# Mutating a nanobody against a LAGLIDADG homing endonuclease protein

The target is a homing endonuclease LAGLIDADG domain-containing protein from Candidatus Magasanikbacteria.

Target sequence: MVSCETKKSNLELSDEFVAGVISVCGTFFHTSTARTEQFGFQIKLPSENEVLLSKIRDAIGLKNRIHLVSSAKTRYVILTVRSRSDLKSKIIPFIDDRICGHKLKSYLNWKRLLIKSSAQHTI

Starting nanobody, numbered sequentially: QVQLQESGGGLVQPGGSLRLSCAASGSDNSQANNGWYRQPPGKQREWVATITRSKQIIYADSVKGRFAISRDNAKNTVYLQMNDLKPEDTAVYYCNAKYNGQESWGQGTQVTVSS

Modelled complex:
Amino acid sequence: MVSCETKKSNLELSDEFVAGVISVCGTFFHTSTARTEQFGFQIKLPSENEVLLSKIRDAIGLKNRIHLVSSAKTRYVILTVRSRSDLKSKIIPFIDDRICGHKLKSYLNWKRLLIKSSAQHTI
Amino acid sequence: QVQLQESGGGLVQPGGSLRLSCAASGSDNSQANNGWYRQPPGKQREWVATITRSKQIIYADSVKGRFAISRDNAKNTVYLQMNDLKPEDTAVYYCNAKYNGQESWGQGTQVTVSS
Repeated sequence: MVSCETKKSNLELSDEFVAGVISVCGTFFHTSTARTEQFGFQIKLPSENEVLLSKIRDAIGLKNRIHLVSSAKTRYVILTVRSRSDLKSKIIPFIDDRICGHKLKSYLNWKRLLIKSSAQHTI
Repeated sequence: QVQLQESGGGLVQPGGSLRLSCAASGSDNSQANNGWYRQPPGKQREWVATITRSKQIIYADSVKGRFAISRDNAKNTVYLQMNDLKPEDTAVYYCNAKYNGQESWGQGTQVTVSS
């Protein structure tokens, strides 16, 4: 499979292209325990897409490492963002007016909860 | 290519207020996501507030309720109203603009909160 890699002098990924990938492949997750509340964003792609994922990371303005992970018979590359600052200052501003499709409803609920929450969830 | 210039910094007593301005030139800033960041002495730059091109406003926890970001598209200018200032708000404040993968930063303006 040929990667989505372009030559250095060719095209950058557009914001709309990246938003399309996020709209289908992105995961907005929220975990809550009695003492903590954590939010995150993740993109997980087959490992052939490592260059594509790095370009997506760069387009959003993230510096997170991309991790190679094996799952059953398939290797994946994963970009994960857990910093509340990055979620609020980079993820939301990038995707908020661009997200569409089946993840829109879960994104909006995730965003609402994130914006209302504090840095530490304690009672 | 957008160019950004901050102004409005200065020395203020705790509890006081300042209004920072970020004038944009070189392109239409109304299509951009705009942010304020700050770098306290001896620390890394940290995010303060964002106003998106869709007008969503988001604040860092440390300034929520005290700071207000706004944008005047006719003047191509972004503002940060800072109220109830505390010594820990002392920093160089930077504005930025991001549009179509292009990110621009101002040169910064010093805010010092000291009695």

All structures here are predicted, and every effect on binding is judged from a model's assessment of the interface, without measurement.

## CDR2 and CDR3 contacts

The first mutant is Ile58Phe + Lys98Ile. In the starting nanobody, its parent, Ile58 of CDR2 rests against target Lys88 and Ile92, while Lys98 of CDR3 hydrogen-bonds to the target backbone at Ala59 and Ile60. The mutant ranks far worse. It cannot be placed reliably on the target, and neither mutation can be blamed separately.

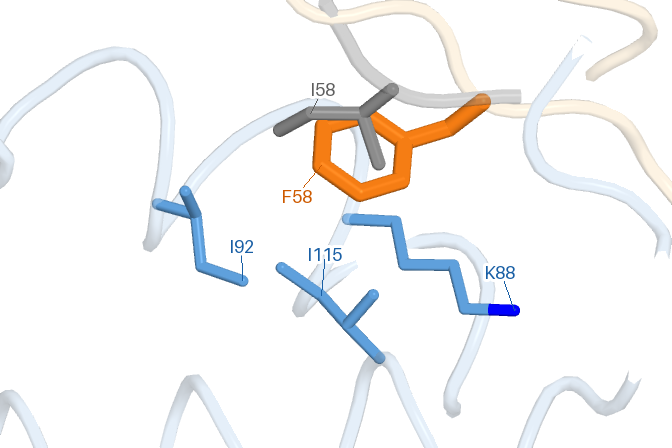
Ile58Phe, with the old side chain gray, the new one orange, and target Lys88, Ile92 and Ile115 blue. The close-ups each come from a single predicted structure, whose polar contacts are dashed; the text counts only contacts that most of the models share.

Gly101Arg adds a side chain in CDR3, where the glycine backbone hydrogen-bonds to target Asp15. This mutant ranks better and becomes the parent. Arg101 forms salt bridges with target Glu12 and Asp15, bonds to the Leu13 backbone and lies against Ala59. A long, positive side chain probably suits this acidic patch because it can reach both carboxylates.

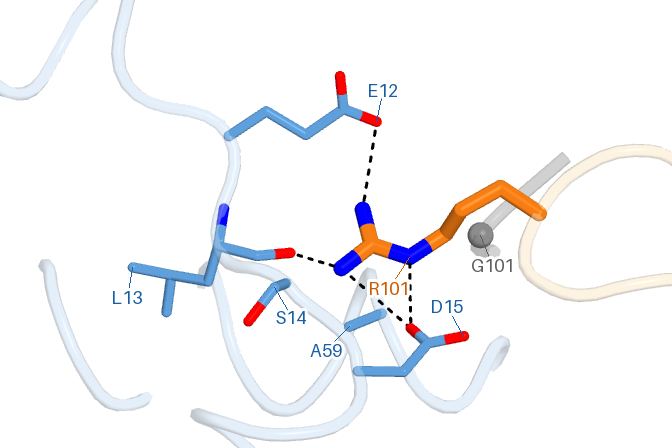
Gly101Arg beside target Glu12, Leu13, Asp15 and Ala59.

Tyr59Trp + Arg101His replaces that salt-bridging arginine and a CDR2 tyrosine whose backbone bonds to target Lys88. The pair ranks worse. Trp59 keeps the backbone bond, and His101 still touches target Glu12, Leu13 and Ala59, but both salt bridges disappear. Histidine's shorter, mostly neutral side chain is a likely cause, although Trp59 may contribute.

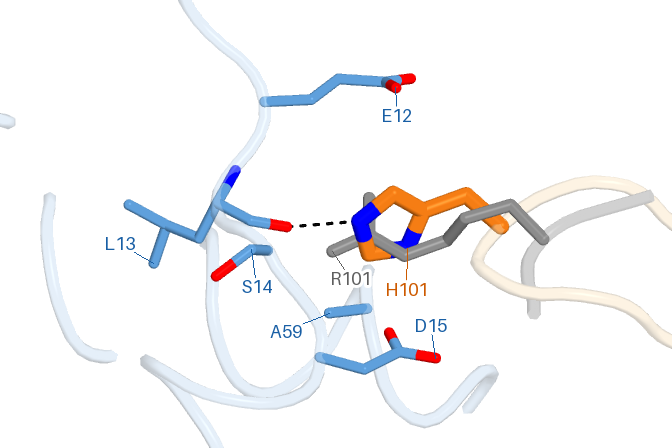
Arg101His beside target Glu12, Leu13, Asp15 and Ala59.

Arg53Trp + Tyr59His changes the same tyrosine along with CDR2's Arg53, which forms a salt bridge to target Asp97 and bonds to the backbone of Pro93 and Phe94. It ranks far worse than the parent. Trp53 only leans against Asp97, and His59 loses the bond to target Lys88. Losing polar contacts at either site could explain the drop.

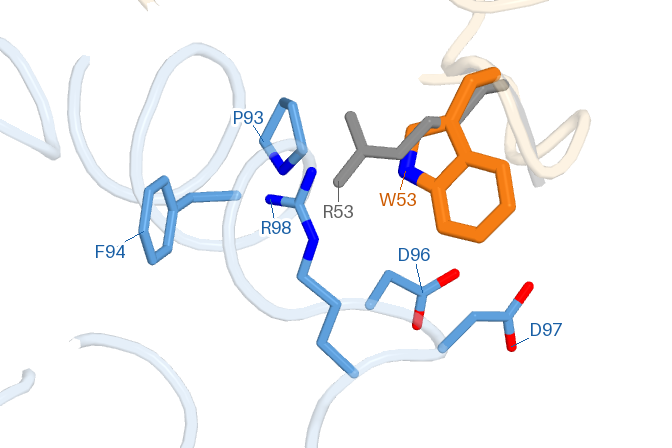
Arg53Trp near target Pro93, Phe94, Asp97 and Arg98.

Asn33Gln + Thr52Tyr enlarges two residues, in CDR1 and CDR2 respectively, that touch target Pro93; Asn33 also bonds to its backbone. The result ranks far worse, and no dependable binding arrangement emerges. Crowding around the proline is plausible, but the two effects cannot be separated.

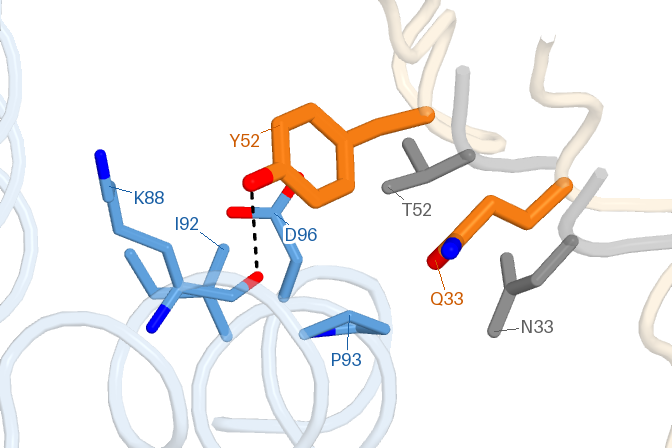
Asn33Gln + Thr52Tyr near target Lys88, Ile92, Pro93 and Asp96.

Gln102Arg alters a CDR3 residue with no lasting contact with the target. The ranking is essentially unchanged, and the parent keeps Gln102. Arginine finds no partner either, suggesting that extra positive charge needs an acid within reach. Binder Arg53 loses its two bonds to the target backbone at little apparent cost.

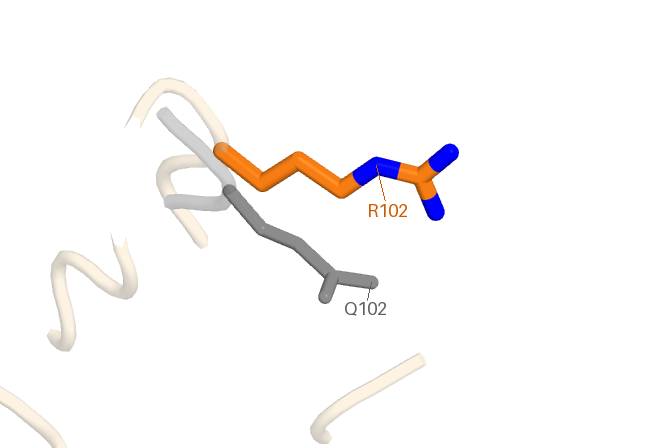
Gln102Arg, with no target residue near enough to draw.

## Around the target's Asp96, Asp97 and Arg98

Arg53Tyr removes a charge that pairs with target Asp97 but also sits near the positive target Arg98. This mutant ranks worse. Tyr53 touches Asp97 and hydrogen-bonds to it, while binder Ser54 switches its bond from Asp96 to Asp97. The salt bridge seems to be worth more than any relief from repulsion.

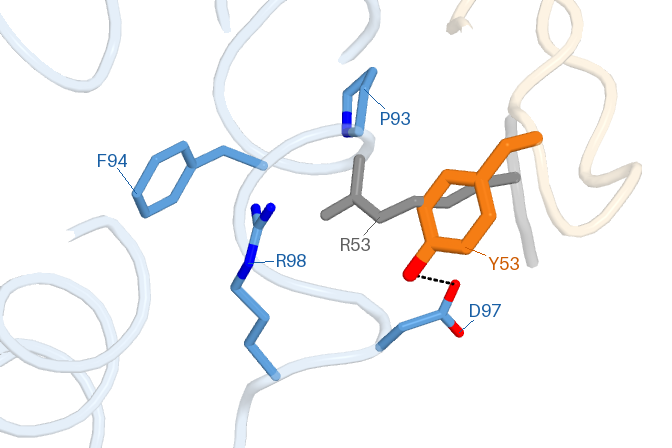
Arg53Tyr near target Pro93, Phe94, Asp97 and Arg98.

Next comes Ser54Asn + Lys98Tyr. Ser54 of CDR2 bonds to target Asp96 and touches Asp97, whereas binder Lys98 now only grazes target Ile60. The combination ranks worse. Asn54 preserves serine's contacts and Tyr98 bonds to the backbone of target Ala59, but binder Arg53, Gln56 and Lys64 each lose a contact. No single cause stands out.

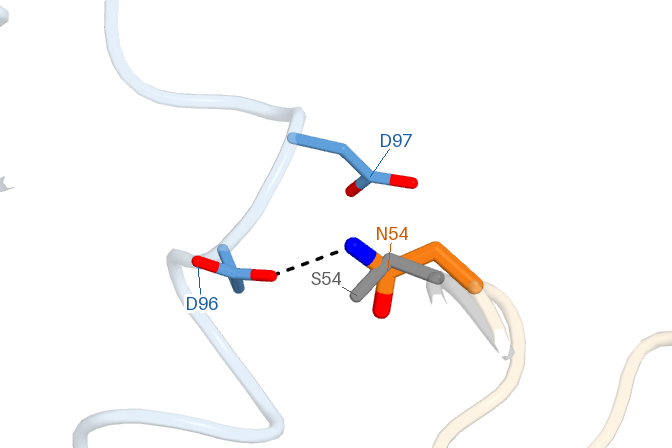
Ser54Asn beside target Asp96 and Asp97.

Ser54Lys puts a positive charge where serine meets those two aspartates. It ranks worse than the parent. Lys54 touches target Asp97 without forming a salt bridge, the Asp96 bond is lost, and neighboring Arg53 gives up several contacts. Lysine may be too long to use the nearby charges without disturbing the loop.

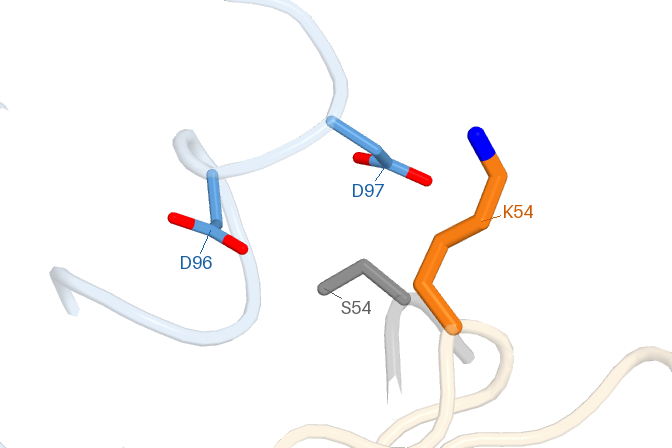
Ser54Lys beside target Asp96 and Asp97.

Asn100Ser shortens a CDR3 residue that hydrogen-bonds to target Arg98. Mutant and parent rank about level, so Asn100 stays. Ser100 bonds to target Asp15 instead, apparently an even trade.

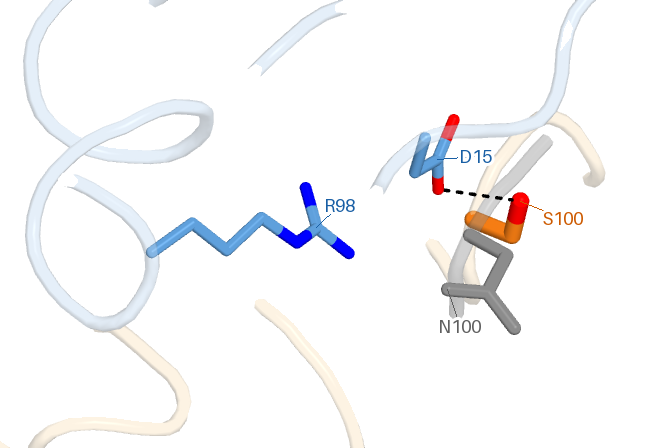
Asn100Ser with target Asp15 and Arg98.

## The helical face around the target's Ile92 and Pro93

Ser54Gly + Ile58Asn removes the hydroxyl that bonds to target Asp96 and makes the residue against target Lys88 and Ile92 polar. This mutant ranks far worse, and its placement is uncertain. Lost hydrophobic packing, a looser CDR2 loop or both may be responsible.

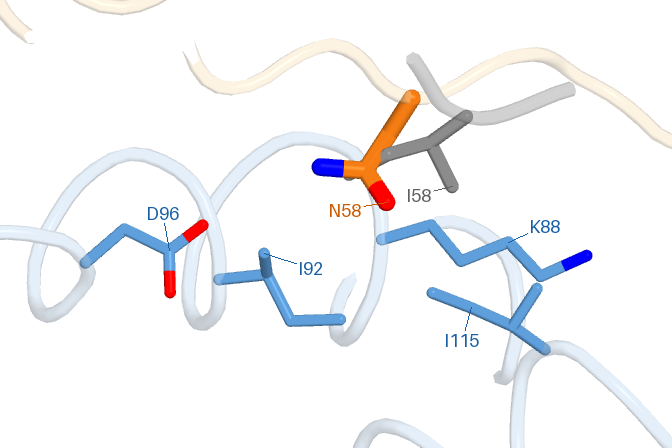
Ile58Asn near target Lys88, Ile92, Asp96 and Ile115.

Gln56Leu + Ile58Leu changes the same isoleucine and a CDR2 glutamine that bonds to target Lys111 and touches Ile115. The pair ranks better and joins Arg101 in the new parent. Leu56 makes only glancing contacts, while Leu58 reaches target Pro93 and Ile115 as well as Lys88 and Ile92. This broader nonpolar packing may outweigh the hydrogen bonds lost at binder positions 53, 54 and 56, though neither mutation is tested alone.

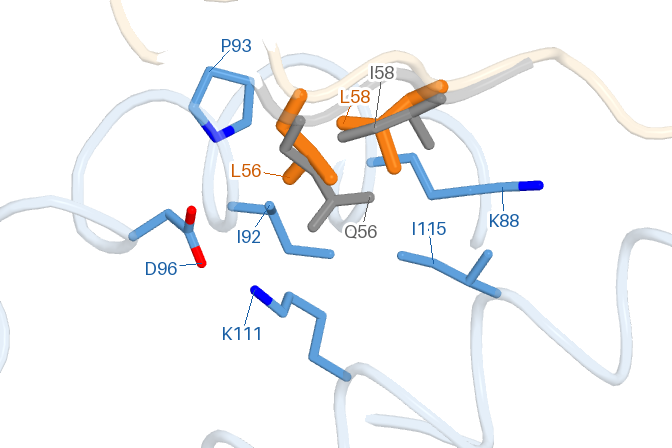
Gln56Leu + Ile58Leu among target Lys88, Ile92, Pro93, Lys111 and Ile115.

Leu56Tyr + Leu58Val enlarges the lightly engaged leucine and shrinks the well-packed one. It ranks far worse. Tyr56 settles against target Ile92, Lys111 and Ile115, but Val58 retains only Lys88. Added packing at position 56 apparently cannot make up for lost reach at 58.

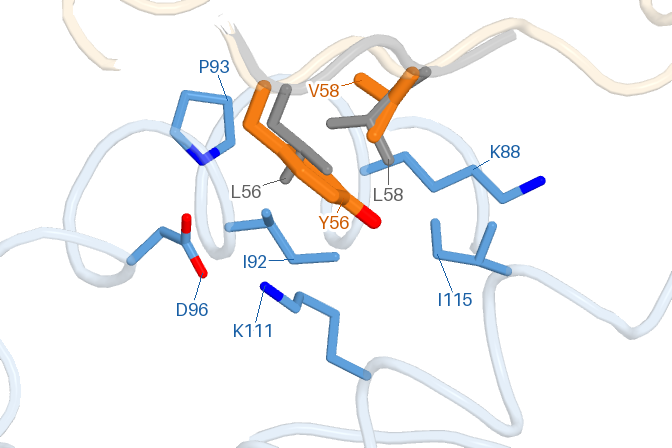
Leu56Tyr + Leu58Val among target Lys88, Ile92, Pro93, Lys111 and Ile115.

Thr52Phe changes only the threonine lying against target Pro93. The mutant ranks far worse and yields no trustworthy complex. Here the loss belongs to position 52, which probably lacks room for an aromatic ring.

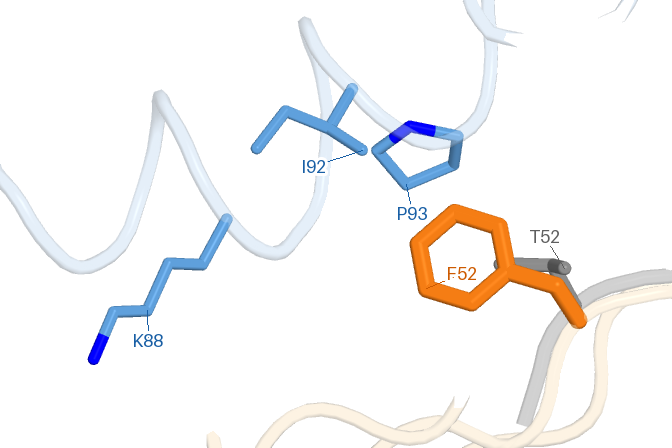
Thr52Phe near target Lys88, Ile92 and Pro93.

Thr52Tyr + Asn100Ile replaces that threonine and an asparagine that now just brushes target Asp15 and Arg98. Together they rank far worse, again without a reliable placement. Ile100 may contribute, but every mutant with an aromatic residue at 52 behaves this way, which points to crowding there.

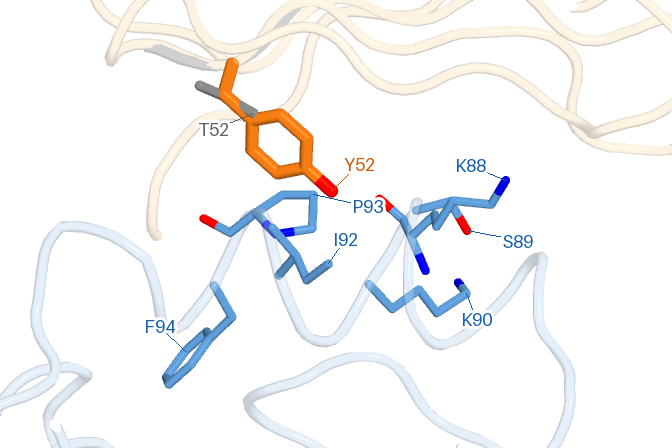
Thr52Tyr laid onto the parent's pose, near target Lys88, Ser89, Ile92 and Pro93.

Asn33Phe + Leu58Phe replaces the asparagine bonded to the backbone of target Pro93 and the leucine spanning Lys88, Ile92, Pro93 and Ile115. This mutant ranks far worse. Phe33 touches Pro93 without the hydrogen bond, and Phe58 loses contact with it. Binder Asp61 also loses its salt bridges to target Arg84 and Lys88, and binder Tyr59 its backbone bond, suggesting that one or both rings shift the nanobody.

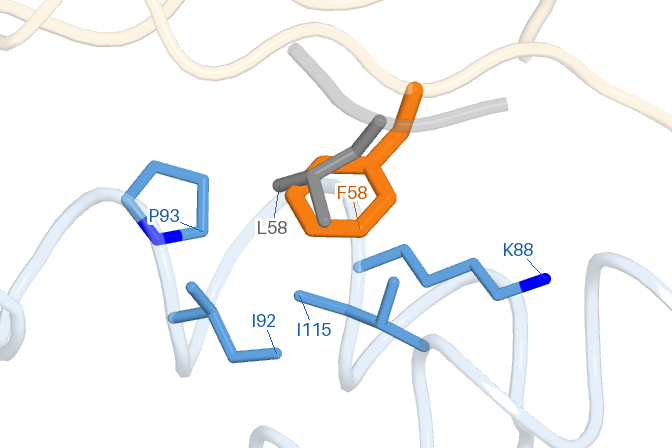
Leu58Phe near target Lys88, Ile92, Pro93 and Ile115.

## The whole interface

The best design carries Gln56Leu + Ile58Leu + Gly101Arg. It ranks far better than the starting nanobody, and its interface is predicted with confidence.

Final sequence: QVQLQESGGGLVQPGGSLRLSCAASGSDNSQANNGWYRQPPGKQREWVATITRSKLILYADSVKGRFAISRDNAKNTVYLQMNDLKPEDTAVYYCNAKYNRQESWGQGTQVTVSS

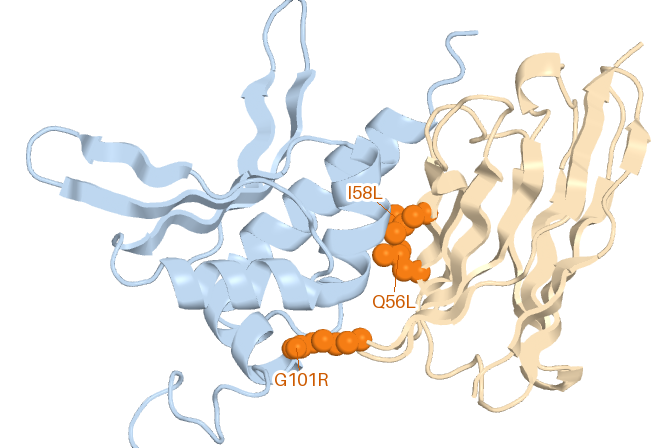
The final complex, with the target pale blue, the binder pale orange and the mutated side chains as orange spheres.

The predictions favor a binder that combines well-placed charges with snug aliphatic packing. Arginine at 101 reaches target Glu12 and Asp15, and is the only gain traced to a single mutation. Arginine at 53 pairs with target Asp97. Leucine at 58, accompanied by Leu56, covers the target surface formed by Lys88, Ile92, Pro93 and Ile115.

Around these, the favored design keeps compact polar residues: Asn33 and Thr52 against target Pro93, and Ser54 near the aspartates. It also keeps the Tyr59 backbone bond and the contacts of framework Trp47, Asp61 and Lys64, three residues whose importance is untested.

The predictions argue most clearly against aromatic rings at 52 and 53 and lysine at 54. Histidine at 101, larger residues at 33, replacements for Lys98, and valine, asparagine or phenylalanine at 58 are also suspect, although each appears only in double mutants. Serine at 100 and arginine at 102 make little difference to predicted binding.